# Fitting a nanobody to an antibiotic biosynthesis monooxygenase

A site that mixes greasy and charged side chains poses two chemical problems at once: a binder must cover the nonpolar groups closely, yet leave partners for the polar groups it takes away from water. Such a site lay across the helices and strands of an antibiotic biosynthesis monooxygenase from Alphaproteobacteria. All structures and binding effects described here were predicted by computation, and none was measured.

Target sequence, possibly one domain of the protein: MFVVTVTFTLKPGTRDTFLPLMVENASTSLREEAGCQQFDVCLGDDPETVFLYEVYDDSAAFSAHLESVHFQSFDTAVADMIATKVVHQYSEVIR

Starting nanobody, numbered sequentially rather than by an antibody scheme: QVQLQESGGGLVQAGGSLRLSCKASGITFSSYRTTWYRQAPGKERELVALIAPNGGTKTVDSVKGRFTISRDNVQNTVYLEMNNLKPEDTAVYYCNAERSWLNEEYWGQGTQVTVSS

Backbone model:
């Protein structure tokens, strides 16, 4: 079990364009990637912050996600909308 | 060691053209998203164009139709073709290679582009 968390801070005025693209990437990942177990797009009170909670079978499954056409299309499309991106990876999950 | 080395900057008159190059050692560009940024004096660094590992590209609206990013995988080099240059394109141009989803990023030293009116 391999967990990835992402916190985006978006540039002002980009959320309405960013969010549909992120949701499409998330739903495509769940549908087409055998190793993608969970992909949550989380919103809080701050309109410029988007949080991702992603669960993969292992780190190789996450690498496969990063190599996918749907991810690379998403990443290219949103690159100029992001002010900051913080990524954390967790290979040890206690339940 | 990973090194990115920019070249091709210089002084050019408005309406002119330049080609910037970024050559990598220690990494293979086809595995990285490569981005050209620029920074004018007193301004924040801004994204200009990028090329994804799969070859997909994006160019920001302010330079769309004038600038083209490309990659030569044999030479391990990324290019920025800049046409119809304007004084507002004057900046230091930086090459960036990243797999930011794996917390990996490299920067070049930058190359100066100066466009005279």
């Amino acid at each position: 079990m391999f967990v990835v968390t992402v916190t985006f801070t978006l540039k002002p005025g980009t959320r309405d364009t960013f969010l549909p693209l992120m949701v499409e990437n998330a739903s495509t990942s769940l549908r087409e990637e055998a190793g993608c177990q969970q992909f949550d797009v989380c919103l809080g009170d701050d309109p410029e912050t988007v949080f991702l909670y992603e669960v993969y079978d292992d780190s190789a499954a996450f690498s496969a996600h990063l190599e996918s056409v749907h991810f690379q299309s998403f990443d290219t499309a949103v690159a100029d909308m992001i002010a900051t991106k913080v990524v954390h990876q967790y290979s040890e999950v206690i339940r | 060691q990973v090194q990115l080395q920019e070249s091709g900057g210089g002084l050019v008159q408005a309406g002119g053209s330049l080609r910037l190059s970024c050559k990598a050692s220690g990494i293979t560009f086809s595995s990285y998203r490569t981005t050209w940024y620029r920074q004018a004096p007193g301004k924040e660094r801004e994204l200009v164009a990028l090329i994804a590992p799969n070859g997909g590209t994006k160019t920001v609206d302010s330079v769309k139709g004038r600038f083209t990013i490309s990659r030569d995988n044999v030479q391990n080099t990324v290019y920025l073709e800049m046409n119809n240059l304007k004084p507002e394109d004057t900046a230091v141009y930086y090459c960036n290679a990243e797999r930011s989803w794996l917390n990996e990023e490299y920067w070049g030293q930058g190359t100066q582009v100066t466009v005279s009116s």

In the starting model, the binder's CDR3 loop placed W101 and L102 against a largely nonpolar patch that included target F62, L66 and F71. CDR2 lay along target Q72 and T76, while binder R33 and K58 formed salt bridges with target D75 and D80, respectively. Each mutant was built from, and compared with, the best design so far, called the working design.

## P53→L and N54→S

Versus the working design, the P53→L, N54→S mutant was predicted to be the weaker binder. In CDR2, N54 had packed against target Q72 and hydrogen-bonded to it through both backbone and side chain. The shorter serine scarcely reached it. L53 kept proline's packing and added a backbone hydrogen bond to Q72, apparently without compensating.

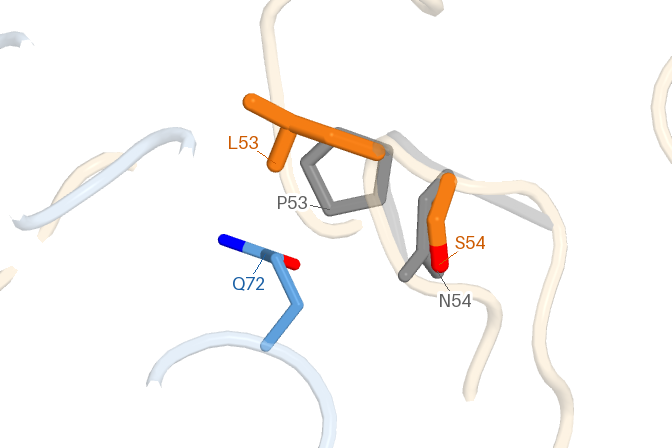
P53→L and N54→S beside target Q72, with old side chains gray, new ones orange and target residues blue. The close-ups each come from a single predicted structure, whose polar contacts are dashed; the text counts only contacts that most of the models share.

## L50→F and P53→N

The affinity of the L50→F, P53→N mutant was estimated to be far lower than the working design's. These CDR2 positions had rested on target T76 and Q72, respectively. No reliable complex emerged, so neither replacement could be singled out.

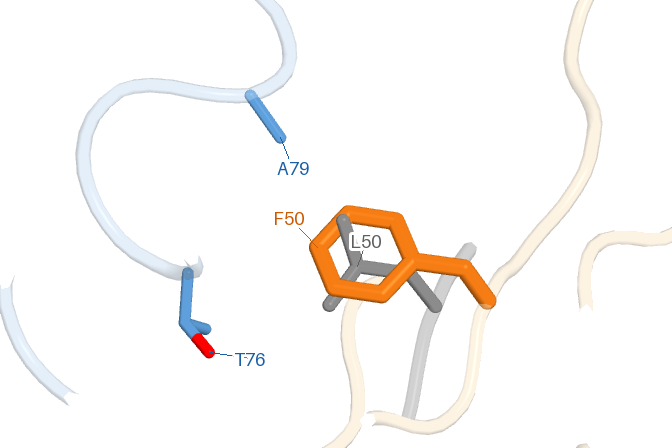
L50→F with target T76 and A79.

## L50→R

With L50→R alone, predicted affinity diminished sharply. Leucine had supplied a compact nonpolar contact with target T76. A long, charged arginine plausibly suited that spot poorly, although the model was too uncertain to show how.

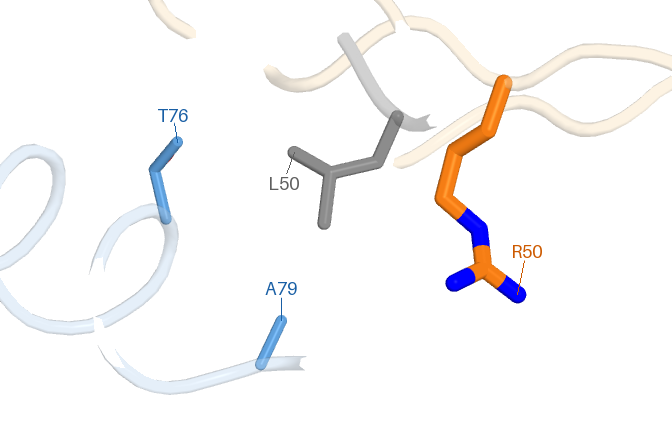
L50→R near target T76 and A79.

## A52→S

For A52→S, computed binding was lower. Both side chains at this CDR2 position only grazed target Q72 and T76. Binder R33 now lay near the like charge of target K85, but the contacts offered no firm explanation.

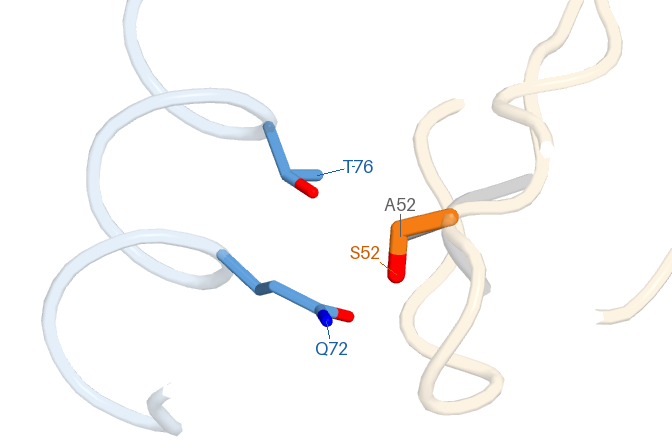
A52→S with target Q72 and T76.

## N54→Y and L102→I

Modelled with the target, the N54→Y, L102→I mutant seemed a much weaker binder. Tyrosine packed against target Q72 without asparagine's hydrogen bonds, and binder P53 lost its contact there. In CDR3, leucine had covered target F62 and L66, whereas isoleucine, branching nearer the backbone, merely brushed L66 and Q89. Either loss could have mattered.

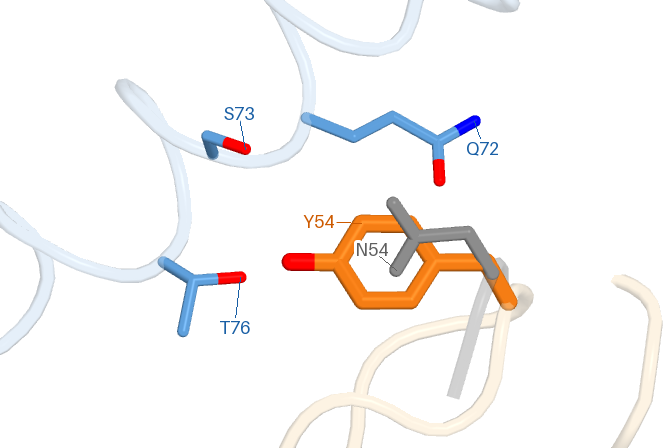
N54→Y with target Q72, S73 and T76.

## T28→S, G56→L and E105→D

The T28→S, G56→L, E105→D mutant was predicted to be the stronger binder and became the working design. Positions 28 in CDR1 and 105 in CDR3 made no lasting target contact before or after. In CDR2, leucine reached target S73, which glycine had left untouched, making it the likeliest contributor, though not an isolated one.

Elsewhere, binder R33 and W101 lost hydrogen bonds to target D75, W101 left target F74, and R33 approached target K85.

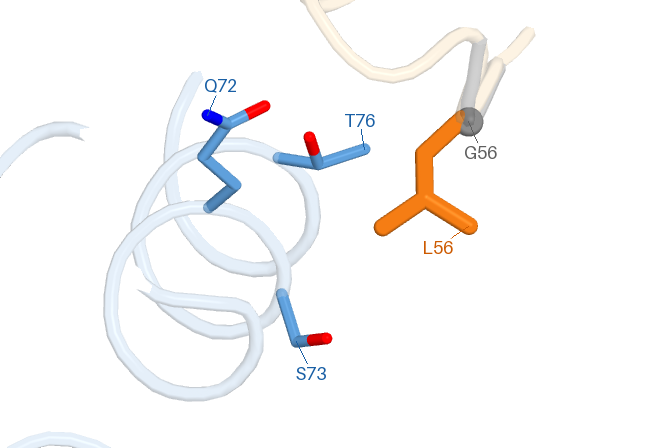
G56→L with target Q72, S73 and T76.

## L56→S

The L56→S mutant's affinity was estimated to be far below the working design's. Serine gave up the packing on target S73 and only skimmed T76. Binder R33 regained its hydrogen bond to the target D75 backbone, yet leucine's nonpolar bulk appeared to be worth more.

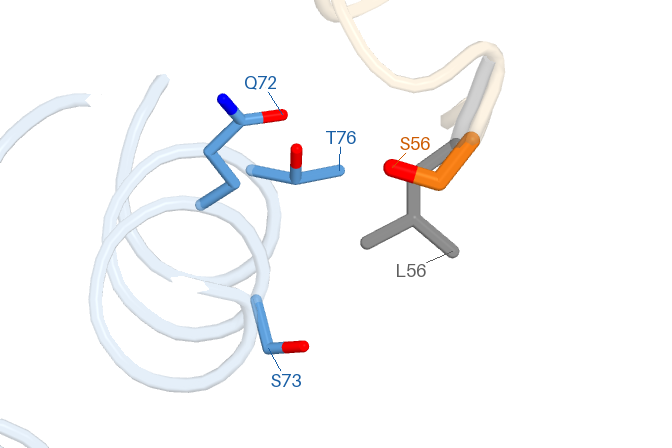
L56→S beside target Q72, S73 and T76.

## P53→G

With P53→G, predicted affinity fell steeply. Glycine retained little of proline's contact with target Q72, although binder R33 and W101 recovered their hydrogen bonds to target D75, and W101 its packing on F74. Exchanging the most constrained residue for the most flexible may have loosened CDR2.

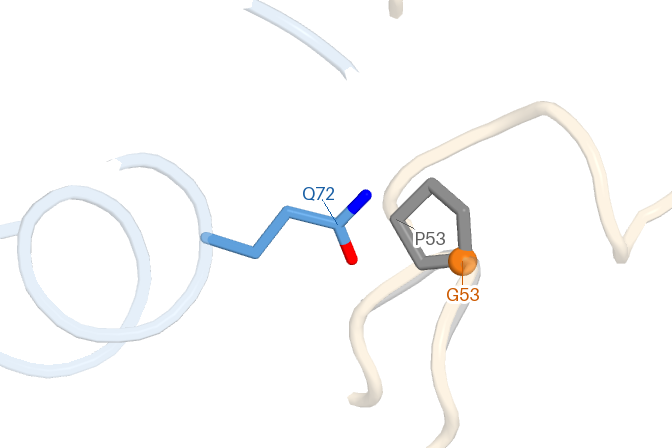
P53→G with target Q72.

## L50→M

For L50→M, computed binding was much lower, and the nanobody could not be placed with confidence. Methionine is nonpolar like leucine, but longer and unbranched. The contact with target T76 therefore seemed to need a particular shape as well as hydrophobicity.

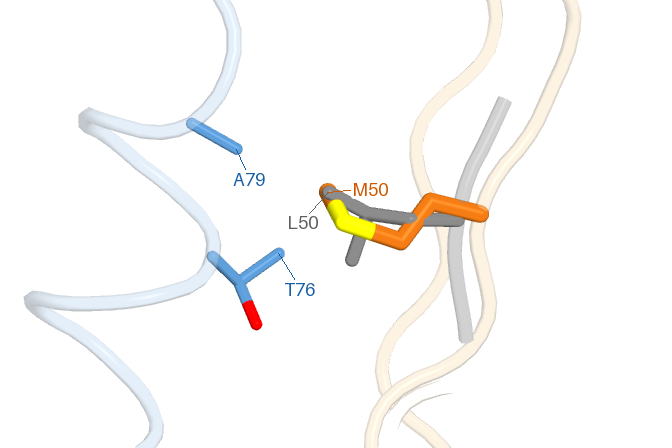
L50→M with target T76 and A79.

## R33→K, K58→G and W101→F

In the model, the R33→K, K58→G, W101→F mutant seemed a far weaker binder, with no dependable pose. The replacements altered CDR1's partner for target D75, removed CDR2's partner for target D80 and shrank the CDR3 ring on the nonpolar patch. Their effects could not be separated.

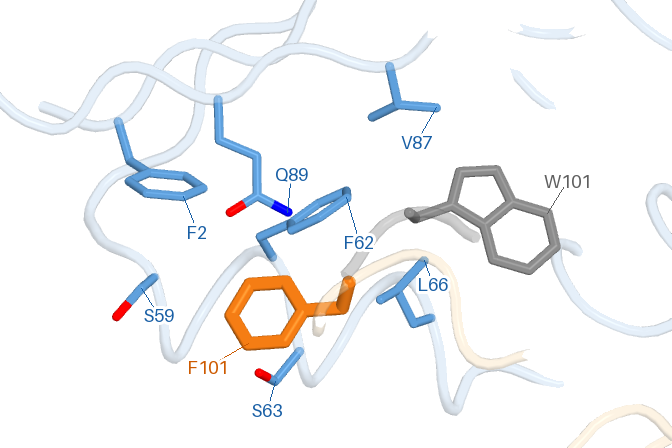
W101→F, laid onto the earlier design's pose, with target F2, S59, F62, S63, L66, V87 and Q89.

## R33→W, N54→P and S100→R

Versus the working design, the R33→W, N54→P, S100→R mutant was predicted to bind much more weakly. No credible complex was found. Tryptophan could not keep the salt bridge to target D75, and proline lacked asparagine's hydrogen-bond donors near target Q72. In CDR3, arginine brought positive charge where serine had hydrogen-bonded to target K85, itself positive. Any of these could have contributed.

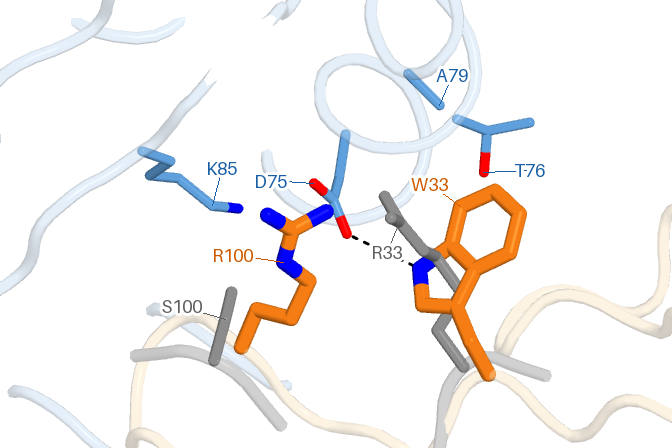
R33→W and S100→R with target D75, T76, A79 and K85.

## W101→Y

The W101→Y mutant's affinity was estimated to be higher, and it became the working design. Tyrosine preserved the packing on target F62, L66, F71 and K85 and the backbone hydrogen bond to Q89. It traded contact with the charged D75 for contact with V6 and V87 on the target's strands, suggesting that the narrower ring fitted the nonpolar surface better.

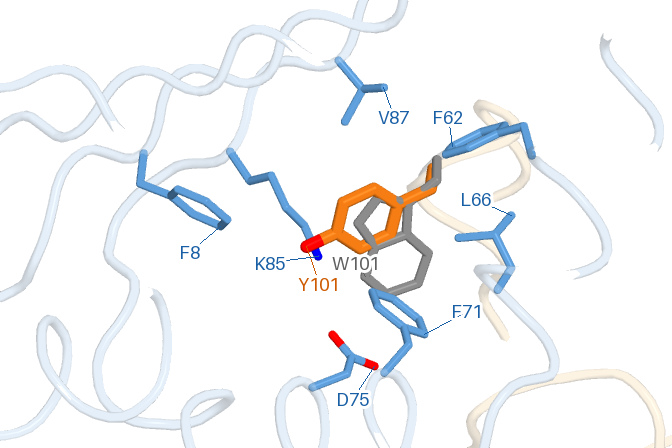
W101→Y with target F8, F62, L66, F71, D75, K85 and V87.

## L50→H

With L50→H, predicted affinity diminished greatly, and the binding mode was again unresolved. A flat, polar ring was presumably a poor substitute for leucine's branched hydrocarbon against target T76.

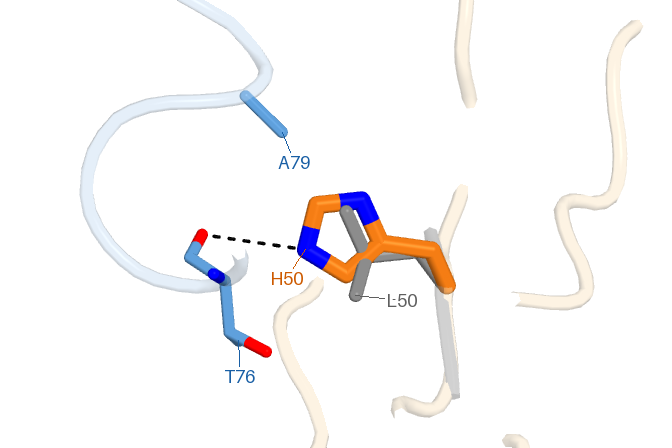
L50→H with target T76 and A79.

## L56→D and Y101→F

For L56→D with Y101→F, computed binding was far lower. Aspartate hardly met target S73, whereas phenylalanine kept all of tyrosine's contacts. Together with the L56→S result, this pointed toward position 56, although a role for tyrosine's hydroxyl could not be excluded.

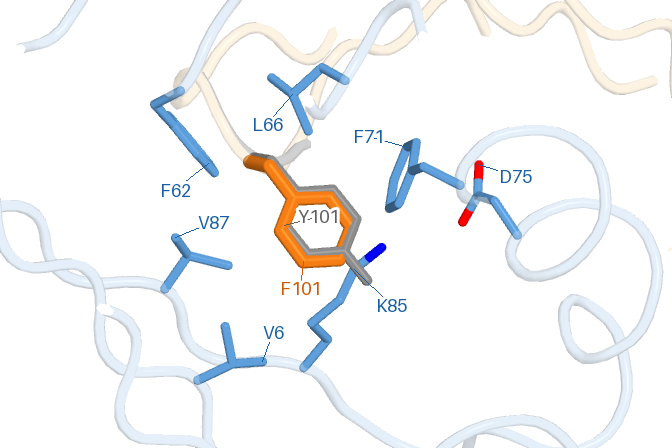
Y101→F with target V6, F62, L66, F71, D75, K85 and V87.

## L50→I, E98→Q and L102→F

Modelled in complex, the L50→I, E98→Q, L102→F mutant seemed a weaker binder. Isoleucine maintained the packing on target T76, while glutamine at CDR3 position 98 lost glutamate's faint contact with target K85. F102 kept target L66 but lost F62, and binder Y101 lost target V6 and K85. The bulkier ring may have disturbed its neighbour, but it was not tested alone.

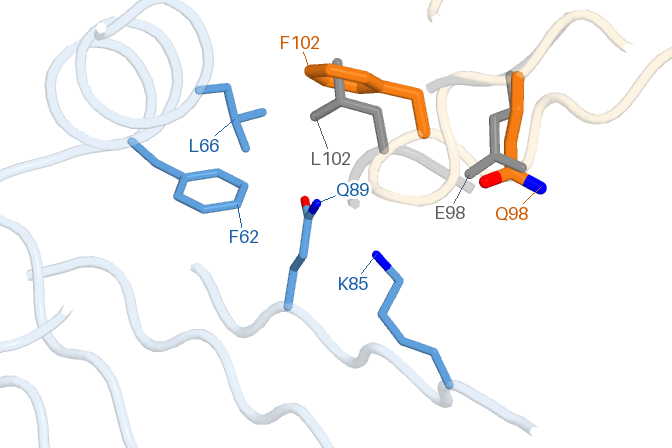
L102→F and E98→Q with target F62, L66, K85 and Q89.

## E98→D and D105→E

The E98→D, D105→E mutant was predicted to be the stronger binder and became the working design. Both CDR3 replacements conserved charge, and the second restored the starting residue. Neither new side chain held a target contact, D98 having lost glutamate's light touch on target K85. Binder N103 recovered its original hydrogen bond to the target V87 backbone, so the benefit may have come indirectly through loop shape.

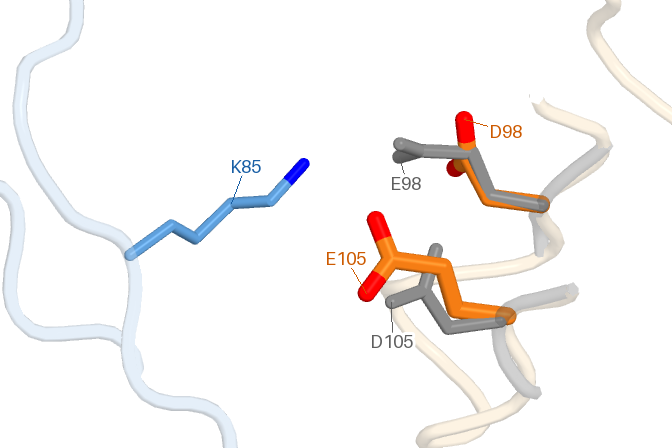
E98→D and D105→E with target K85.

## P53→A

The P53→A mutant's affinity was estimated to be close to that of the working design, which kept its proline. Alanine, like glycine, made little contact with target Q72, so that packing appeared dispensable. Alanine restricts the backbone more than glycine does, which could explain their different outcomes.

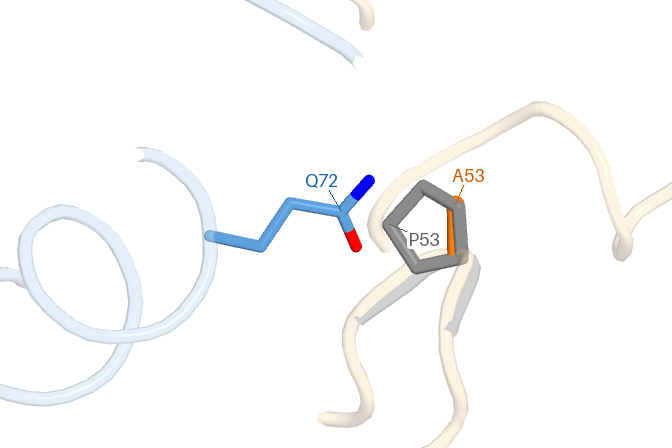
P53→A with target Q72.

## L50→I and P53→D

With L50→I and P53→D, predicted affinity diminished. Position 50 shifted its packing from target T76 to A79, and binder L56 picked up T76. Aspartate exchanged proline's packing on target Q72 for a hydrogen bond. The shift or the cost of partly burying a charge may have outweighed that bond.

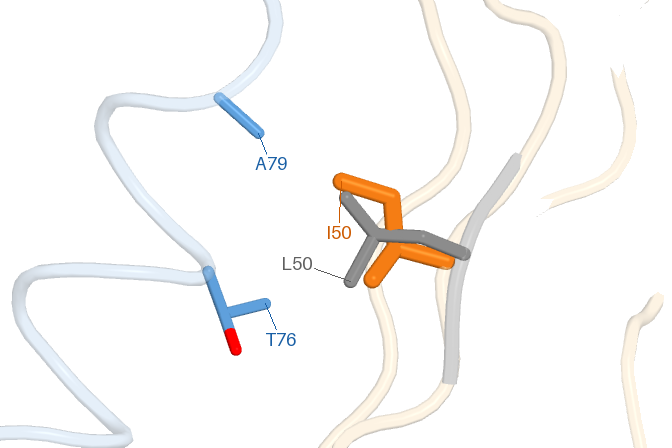
L50→I with target T76 and A79.

## The final design

The best design overall carried T28→S, G56→L, E98→D and W101→Y. It was predicted to bind far better than the starting nanobody, through a confidently modelled interface.

Final sequence: QVQLQESGGGLVQAGGSLRLSCKASGISFSSYRTTWYRQAPGKERELVALIAPNGLTKTVDSVKGRFTISRDNVQNTVYLEMNNLKPEDTAVYYCNADRSYLNEEYWGQGTQVTVSS

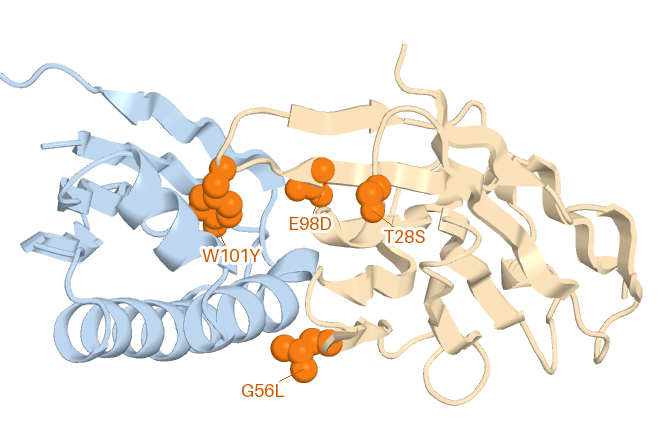
The final complex, with the target pale blue, the binder pale orange and side chains differing from the start as orange spheres.

## What this target wants from a binder

On the nonpolar patch, the predictions favored an aromatic residue at binder position 101, tyrosine over tryptophan, reaching target V6, L66, F71 and V87. Leucine at 102 covered target F62 and L66, which neither isoleucine nor phenylalanine fully reproduced.

Along the helical face, they favored leucine at binder position 50 against target T76 and at 56 against target S73, with proline or alanine at 53. Binder L47, never varied, rested on target A79 and D80.

The favored designs also kept their polar pairings: binder R33 with target D75, N54 with Q72, K58 with D80, S100 with K85, and N103 with the V87 backbone. None of these binder residues was replaced alone, so their individual worth remained uncertain.

The predictions argued against long, charged or ring-shaped side chains at binder position 50, serine at 52, glycine at 53 and small polar residues at 56. An added hydrogen bond did not reliably compensate for lost packing or a looser loop.